# Shaping a minibinder for a gamma carbonic anhydrase family protein

Our target is a bacterial gamma carbonic anhydrase family protein.

Target sequence: MNFVAETARVLGDVRLAEGVSVWYGAVLRGDMAPISVGAKTNLQDLCVVHCDWGRDLAIGANVTIGHNAIVHCRRIGDACLIGMGSILLGGAEIGEGCLIGAGAVVREGAKIPPRSIVVGVPGKVIGETTDAQLADFVERAERYWEVAQRHLRGELMPPAV

Starting minibinder: GEEKEEIAEQLISVAEYEYYDLGGNLDEDELEEFIDLAEQWANNDDSEEVFEELIDLLIKFFV

Folding the sequences together gives this model.
Amino acid sequence: MNFVAETARVLGDVRLAEGVSVWYGAVLRGDMAPISVGAKTNLQDLCVVHCDWGRDLAIGANVTIGHNAIVHCRRIGDACLIGMGSILLGGAEIGEGCLIGAGAVVREGAKIPPRSIVVGVPGKVIGETTDAQLADFVERAERYWEVAQRHLRGELMPPAV
Amino acid sequence: GEEKEEIAEQLISVAEYEYYDLGGNLDEDELEEFIDLAEQWANNDDSEEVFEELIDLLIKFFV
């Protein structure tokens, strides 16, 4: 089961695994090559997912793609946190467990090692994610699926504390 | 160094954008703390605690 918001556009060859959520105004356009999205990944409001002609895009499991991010890369490994408003340029490959800072620009063709923390314009690796941070990223993705299930039931008001 | 100072300036700009323009999860005290940590990091503070706390707040911006 997946959540695809009414205002989202999912076009062409887009393959969504179990528990994927595609939020309001997001565009996934698999018209140049297939796009695959792993389990429990959330693609937040107004994000854009596209790829170059013939260059498949694979997004792993338990990934968070923040509001208004532009994903135009080749690969995002499992359990990444992709910051709101960031830009992942063509051919880039992002290893598992990475943090891409809000507003960061990952250069065309960049090979970002697993567990990297990338910030700024142009994006620079400034450190490595810890095991605790990685566990937190996975938990955030799971919580986002819980929120998506509330939307599927029409429960749009904030939950009681 | 100069590179860390440039990166810190960008981090502060992103945090202010998230707080003022996007209505993110940081409050005013957390924004001030983030700025202070980014400046400490930029001044080559070798404390792992400064870096870890900076990153924890950076993570808080995303959702």

All the structures and binding effects here are computed, not measured.

## Helix 1 and the target's Val121 and Lys124

We begin with three binder edits, G1S, E9D and Q10L. Gly1 and Glu9 have no lasting partner, while Gln10 hydrogen-bonds to the backbone of target Val121. Predicted affinity is lower than for the parent, our best design so far, so we keep the starting sequence. The model cannot place this variant reliably, leaving the cause open.

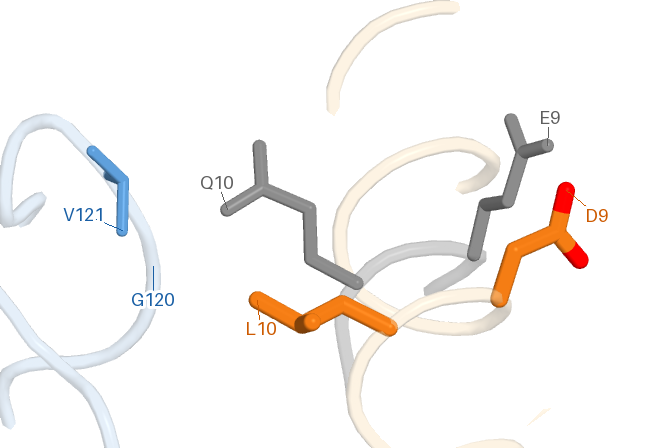
Q10L and E9D near target Gly120 and Val121, with old side chains gray, new ones orange and target residues blue. The close-ups each come from a single predicted structure, whose polar contacts are dashed; the discussion ignores those that don't recur across predictions.

Now take E3L, Q10E and E18Q. Glu3 forms a salt bridge with target Lys124, Gln10 has its backbone partner, and Glu18 grazes target Met84. This variant is less likely to bind, by the model. No dependable structure emerges, so blaming the removed salt bridge is only a guess.

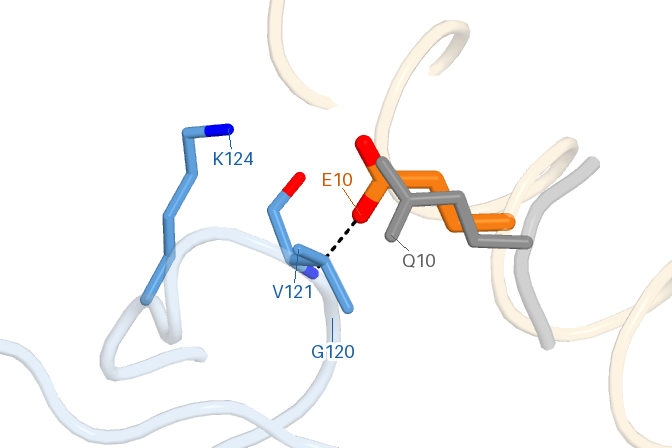
Q10E beside target Gly120, Val121 and Lys124.

## The two helices around the target's Leu99 and Ala102

On helix 3 we have I55L, D56Q and F61A. Ile55 rests on target Ile117, Asp56 hydrogen-bonds to target Gln133, and Phe61 brushes target Met84. Predicted affinity comes out lower. With the binder's placement uncertain, no contacts tell us which edit is responsible.

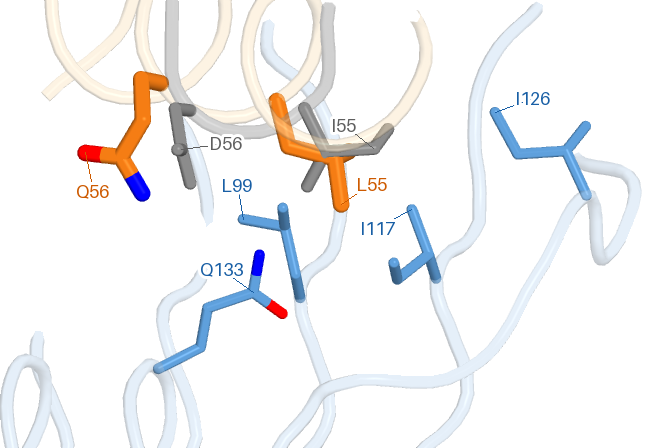
I55L and D56Q among target Leu99, Ile117, Ile126 and Gln133.

What about L22V, D56G and F62L? Leu22 has no settled contact, Asp56 bonds to target Gln133, and Phe62 covers target Gly101 and Ala102. Predicted affinity is about the same, and the parent stays. Gly56 loses its bond, but Leu62 adds target Leu81, Gly83 and Leu99, plus a backbone-to-backbone hydrogen bond with Met84. Perhaps gain and loss cancel.

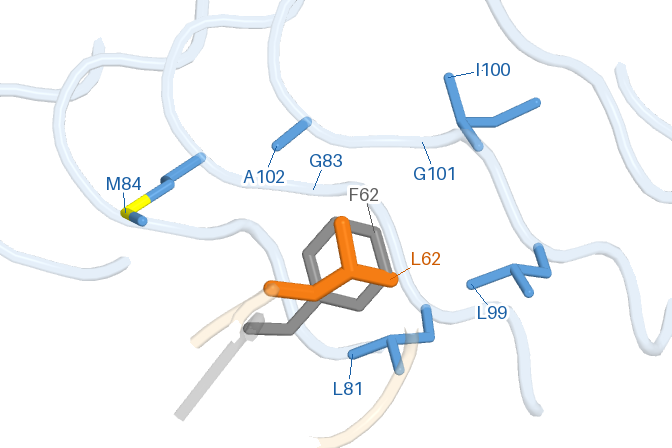
F62L against target Leu81, Gly83, Met84, Leu99, Gly101 and Ala102.

Next come L11W, V14Y and F61Y. Leu11 lies against target Val119, Val14 has no regular partner, and Phe61 skims target Met84. The result is less likely to bind, by the model, and has no trustworthy arrangement. Two bulky rings on helix 1 might crowd the interface.

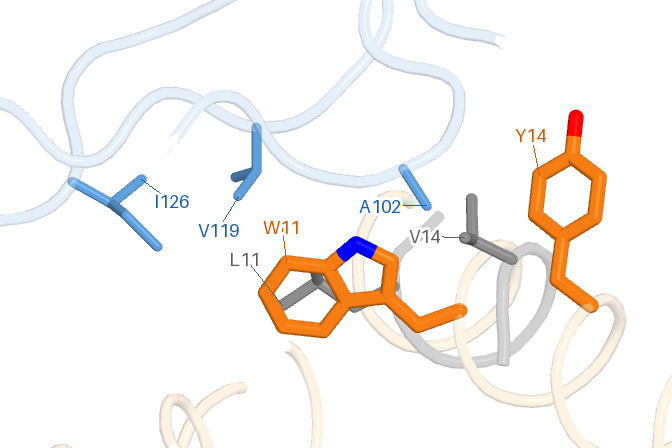
L11W and V14Y near target Ala102, Val119 and Ile126.

Consider E18A, L58F and F62Q. Glu18 just reaches target Met84, Leu58 lightly touches target Leu99 and Val119, and Phe62 sits over target Gly101 and Ala102. Predicted affinity is far higher, and this becomes the parent.

Phe58 now presses against target Leu99, Gly101 and Val119. Gln62 meets target Leu81 and Gly101, hydrogen-bonds to the backbone of Ala102, and pairs backbones with Met84. Ala18 holds no contact. Plausibly the ring fills a hydrophobic gap while the amide suits exposed backbone, though we cannot credit any one edit.

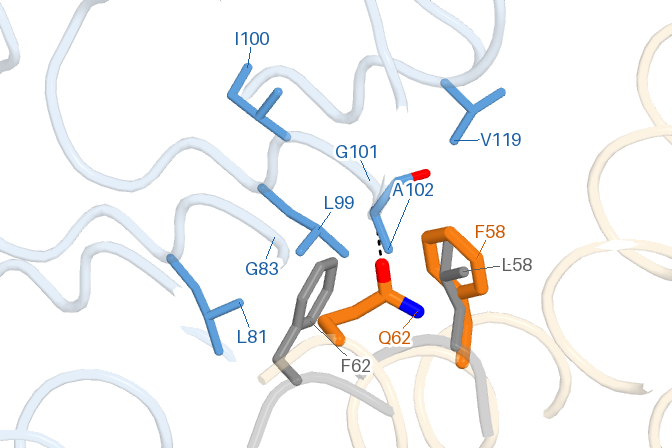
F62Q and L58F among target Leu81, Leu99, Gly101, Ala102 and Val119.

To that parent we add V14S, D56N and L57M. Val14 grazes target Ala102, Asp56 bonds to target Gln133, and Leu57 has no stable partner. The variant is more likely to bind, by the model, so all three edits carry forward. Ser14 hydrogen-bonds to the backbone of target Ala102, binder Tyr17 settles against the same residue, and Asn56 keeps the existing bond. A small hydroxyl may suit this loop, even as the links to target Lys124 and Val121 disappear.

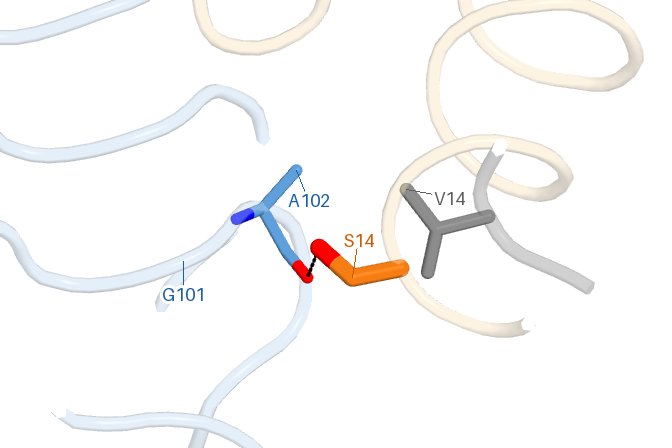
V14S beside target Gly101 and Ala102.

## The target's Met84 loop and Gln133 helix

Here we combine L22F, E52Q, F61Y and Q62K. Leu22 leans on target Met84, which Phe61 brushes, and Glu52 bonds to target Thr130. Gln62 ties together the target's Met84 and Ala102 loops. Predicted affinity is far lower. Phe22 gains neighbors and Gln52 switches to target Gln133, but Lys62 only skims target Met84 and Arg140. Losing both backbone bonds and bringing a positive charge near that arginine probably hurts.

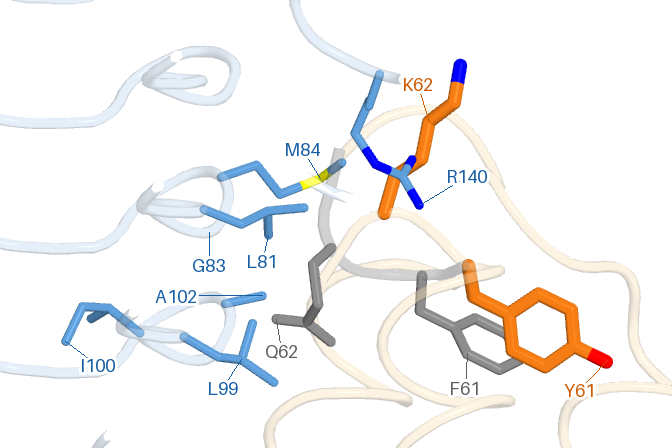
Q62K and F61Y near target Leu81, Met84, Ala102 and Arg140.

Along helix 3, try F51W, I55M, N56S and I59F. Phe51 grazes target Ile117 and Ile126, Ile55 contacts target Ile117 and Gln133, Asn56 bonds to that glutamine, and Ile59 meets it and target Phe137. By the model, this variant is far less likely to bind. Phe59 adds target Leu99 and Ile117, yet Met55 and Ser56 let go of Gln133, and binder Glu52 leaves target Thr130. The larger rings may unseat the helix.

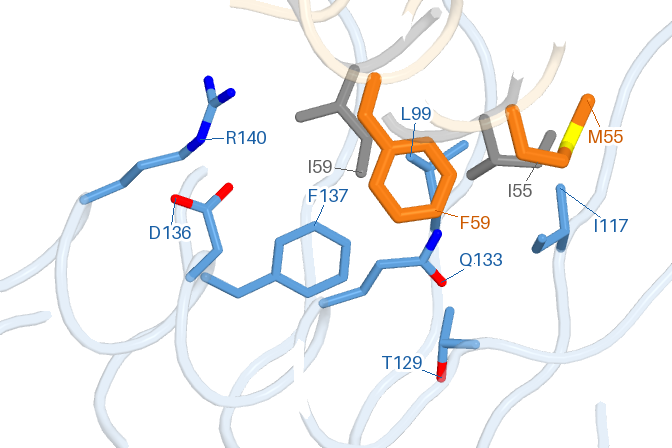
I59F and I55M among target Leu99, Ile117, Gln133 and Phe137.

Our next variant carries S14A, Y17Q, G24P and Q62H. Ser14 and Gln62 both bond to target Ala102, Tyr17 covers target Ala102 and Gly103, and Gly24 skims target Met84. We get lower predicted affinity. Ala14 cannot make serine's bond, Gln17 hardly reaches the loop, and Pro24 has no partner. His62 keeps its bond to target Ala102 but trades the one with Met84 for Arg140. A looser hold on these loops could explain it.

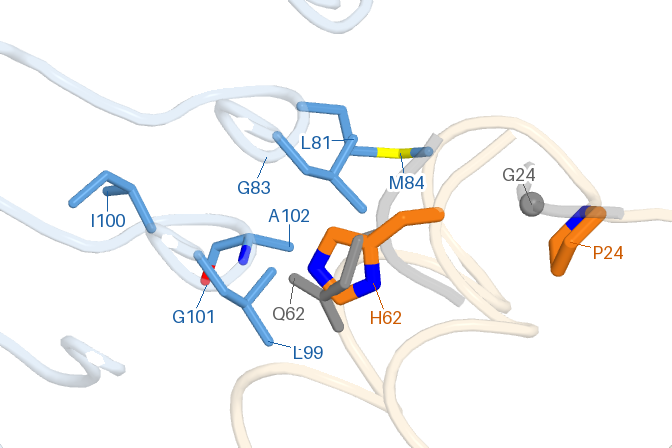
Q62H and G24P near target Leu81, Met84 and Ala102.

Then come L22M, E52N and N56D, at positions touching target Met84, Thr130 and Gln133, respectively. Predicted affinity is essentially unchanged, so we keep the parent. All three partners remain, while Met22 adds target Asn68 and Asn52 shifts its hydrogen bond to target Gln133. These positions seem tolerant of similar side chains.

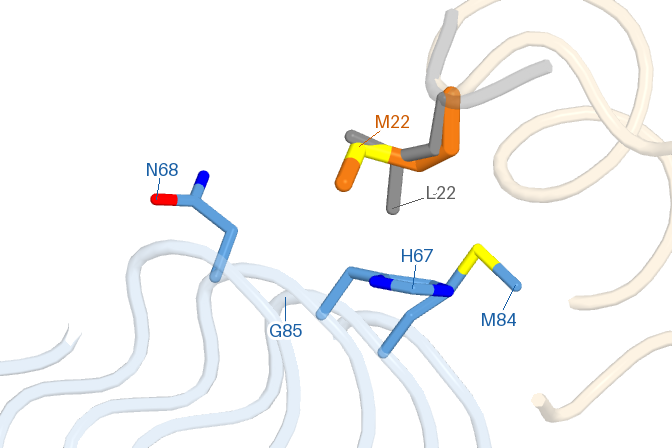
L22M beside target His67, Asn68, Met84 and Gly85.

## The target's Leu99, Ile117 and Val119

Now look at S14L, F51A, E52Y and F58M. Ser14 and Glu52 bond to target Ala102 and Thr130, Phe51 brushes target Ile117 and Ile126, and Phe58 lies across target Leu99, Gly101 and Val119. This combination is far less likely to bind, by the model. Its placement is unreliable, but removing two rings and serine's hydroxyl plausibly costs both packing and hydrogen bonding.

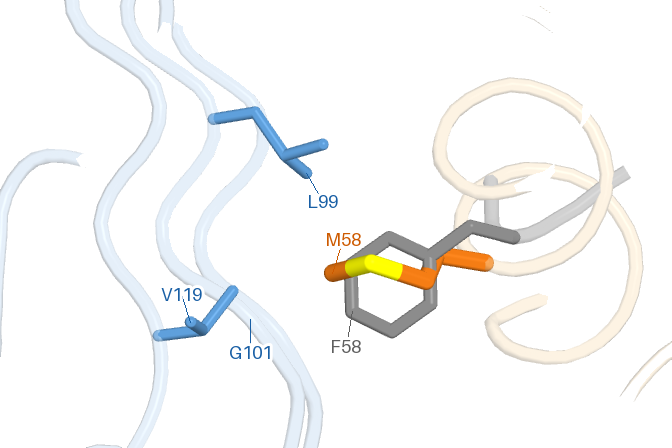
F58M against target Leu99, Gly101 and Val119.

Suppose we make L22E, L37K, N56D and Q62M. Leu22 touches target Met84, Leu37 has no partner, Asn56 bonds to target Gln133, and Gln62 bridges its two target loops. Predicted affinity holds roughly level, and the parent stands. Met62 retains glutamine's packing and its backbone pairing with target Met84, though not the bond to Ala102. Glu22 and Asp56 keep their partners. Fit at position 62 may therefore matter more than the amide.

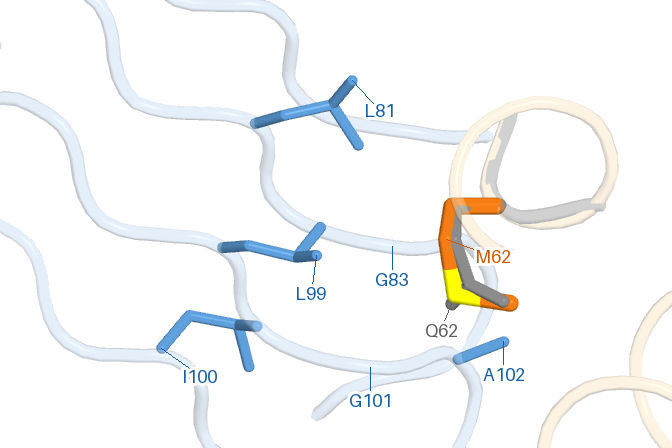
Q62M among target Leu81, Gly101 and Ala102.

Take Q10E, F51M and F58Y. Gln10 now rests on target Val119, Phe51 grazes the two target isoleucines, and Phe58 occupies its hydrophobic patch. Here predicted affinity is lower. Tyr58 keeps the same neighbors, while Glu10 and Met51 make only glancing contact. A charge or hydroxyl near target Val119 may be costly to strip of water, but the contacts single out neither.

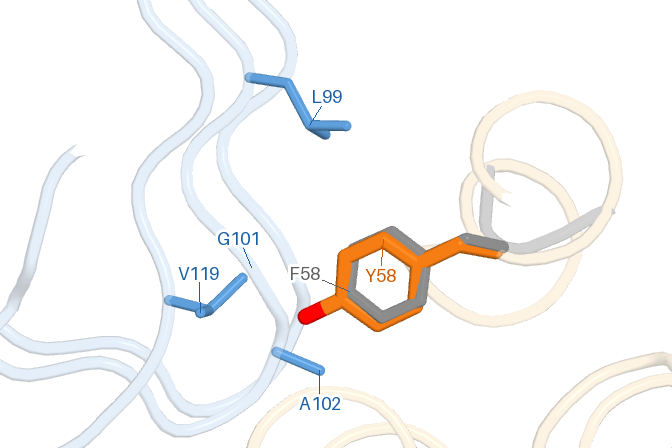
F58Y beside target Leu99, Gly101, Ala102 and Val119.

Another variant brings A18T, G24A, F51V and I59K. Ala18 and Gly24 skim target Met84, Phe51 skims target Ile117 and Ile126, and Ile59 nestles against target Gln133 and Phe137. Far lower predicted affinity follows, with no credible structure. One suspect is lysine's charge in a largely hydrophobic spot.

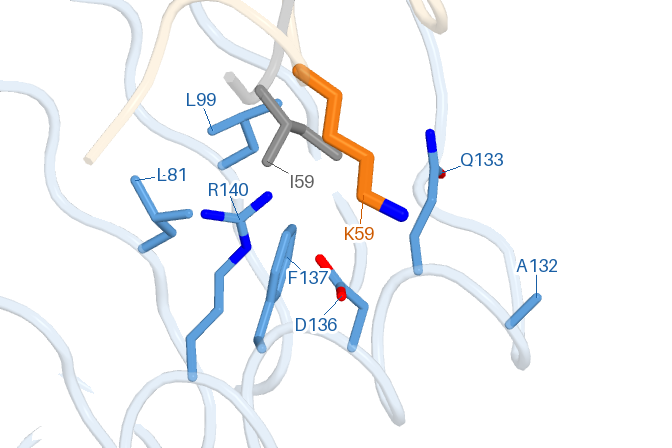
I59K among target Leu81, Leu99, Gln133, Phe137 and Arg140.

## The binder's helix ends and loops

We turn to Q10L, N25D, E39R and E52N. Gln10 contacts target Val119, Glu52 bonds to target Thr130, and Asn25 and Glu39 have no lasting partners. Predicted affinity is higher, giving us a new parent. Leu10 stays on target Val119, Asn52 makes a backbone hydrogen bond with target Gln133, and binder Glu6 gains a salt bridge to target Lys124. Leucine may suit its hydrophobic neighbor. Q10L also appeared in an earlier losing variant, but there Gln10 had a hydrogen bond to give up.

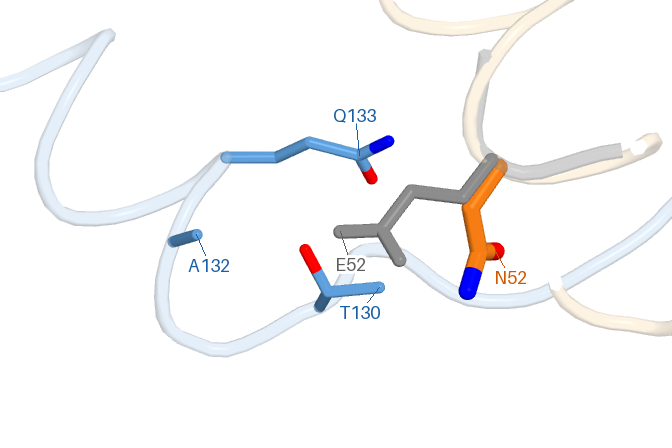
E52N near target Thr130, Ala132 and Gln133.

From there we make G1S, G24A, L26V and N56D. Gly1 and Leu26 lack steady partners, Gly24 brushes target Met84, and Asn56 bonds to target Gln133. The variant is more likely to bind, by the model, and all four edits are kept. The contacts stay the same and do not explain why.

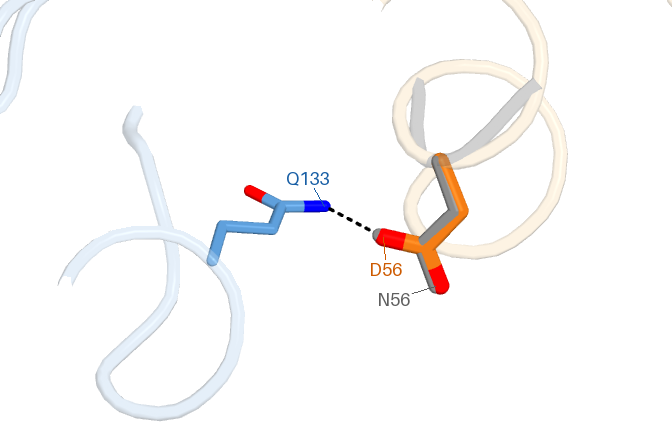
N56D beside target Gln133.

Next are A18G, A24V and I55V. Both alanines lightly touch target Met84, and Ile55 sits against target Ile117 and Gln133. Predicted affinity ends up far lower. Val24 now leans on target Met84 and Val55 keeps its partners, but binder Gln62 loses target Leu81. Those shifts seem small for such a drop; glycine may also destabilize helix 1.

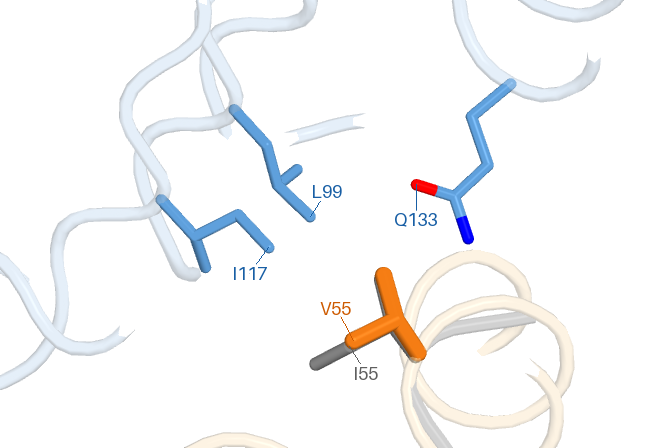
I55V among target Leu99, Ile117 and Gln133.

And what of L10Y, A18E, F58L and V63A? Leu10 rests on target Val119, Ala18 grazes target Met84 and Ala102, Phe58 fills its patch, and Val63 meets target Thr64 and Leu81. By the model, this variant is far less likely to bind. Tyr10 bonds to the backbone of target Ala102 while binder Ser14 loses that bond, and Glu18, Leu58 and Ala63 scarcely reach the target. Thinner packing at 58 and 63 probably contributes.

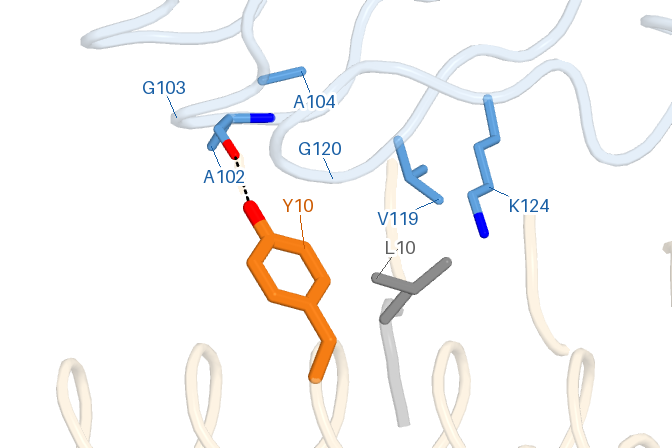
L10Y near target Ala102, Val119 and Gly120.

## The whole interface

Our best design overall is the parent formed by G1S, G24A, L26V and N56D. Its predicted affinity is far higher than the starting design's, and its interface is modelled with confidence.

Final sequence: SEEKEEIAELLISSAEYAYYDLGADVDEDELEEFIDLARQWANNDDSEEVFNELIDMFIKFQV

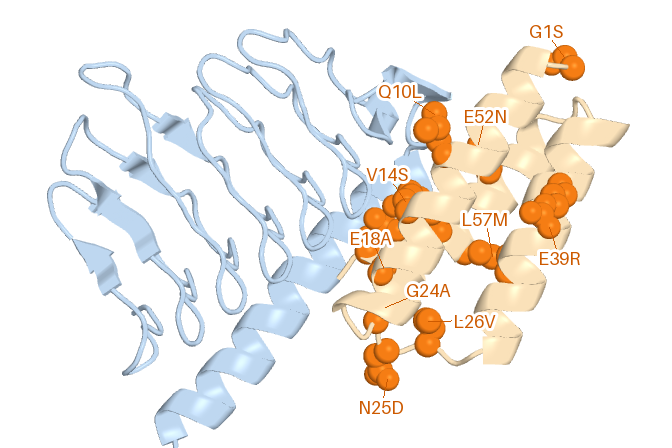
The final complex, with the target pale blue, the binder pale orange and side chains that differ from the start as orange spheres.

So what does this target want? Because the edits came in groups, each preference is an inference. The predictions favor a hydrophobic face on binder helix 3: Phe58 over target Leu99, Gly101 and Val119, Phe51 and Ile55 on target Ile117, and Ile59 against target Phe137, with Val63 reaching target Thr64 and Leu81. At 62 they favor a flexible, uncharged side chain, glutamine or methionine, with its backbone paired to target Met84. Polar Asn52 and Asp56 engage target Gln133, with some room for substitution.

On helix 1, the predictions favor leucines at 10 and 11 against target Val119 and Ile126, a small hydrogen-bonding serine at 14 for target Ala102, and Tyr17 over target Gly103. They disfavor variants with lysine at 59 or 62, smaller side chains at 58 and 63, glycine at 18, or extra bulk at 14 or 59. Touching more of the target is not enough: the predictions favor close hydrophobic packing that leaves the hydrogen bonds to its loop backbones in place.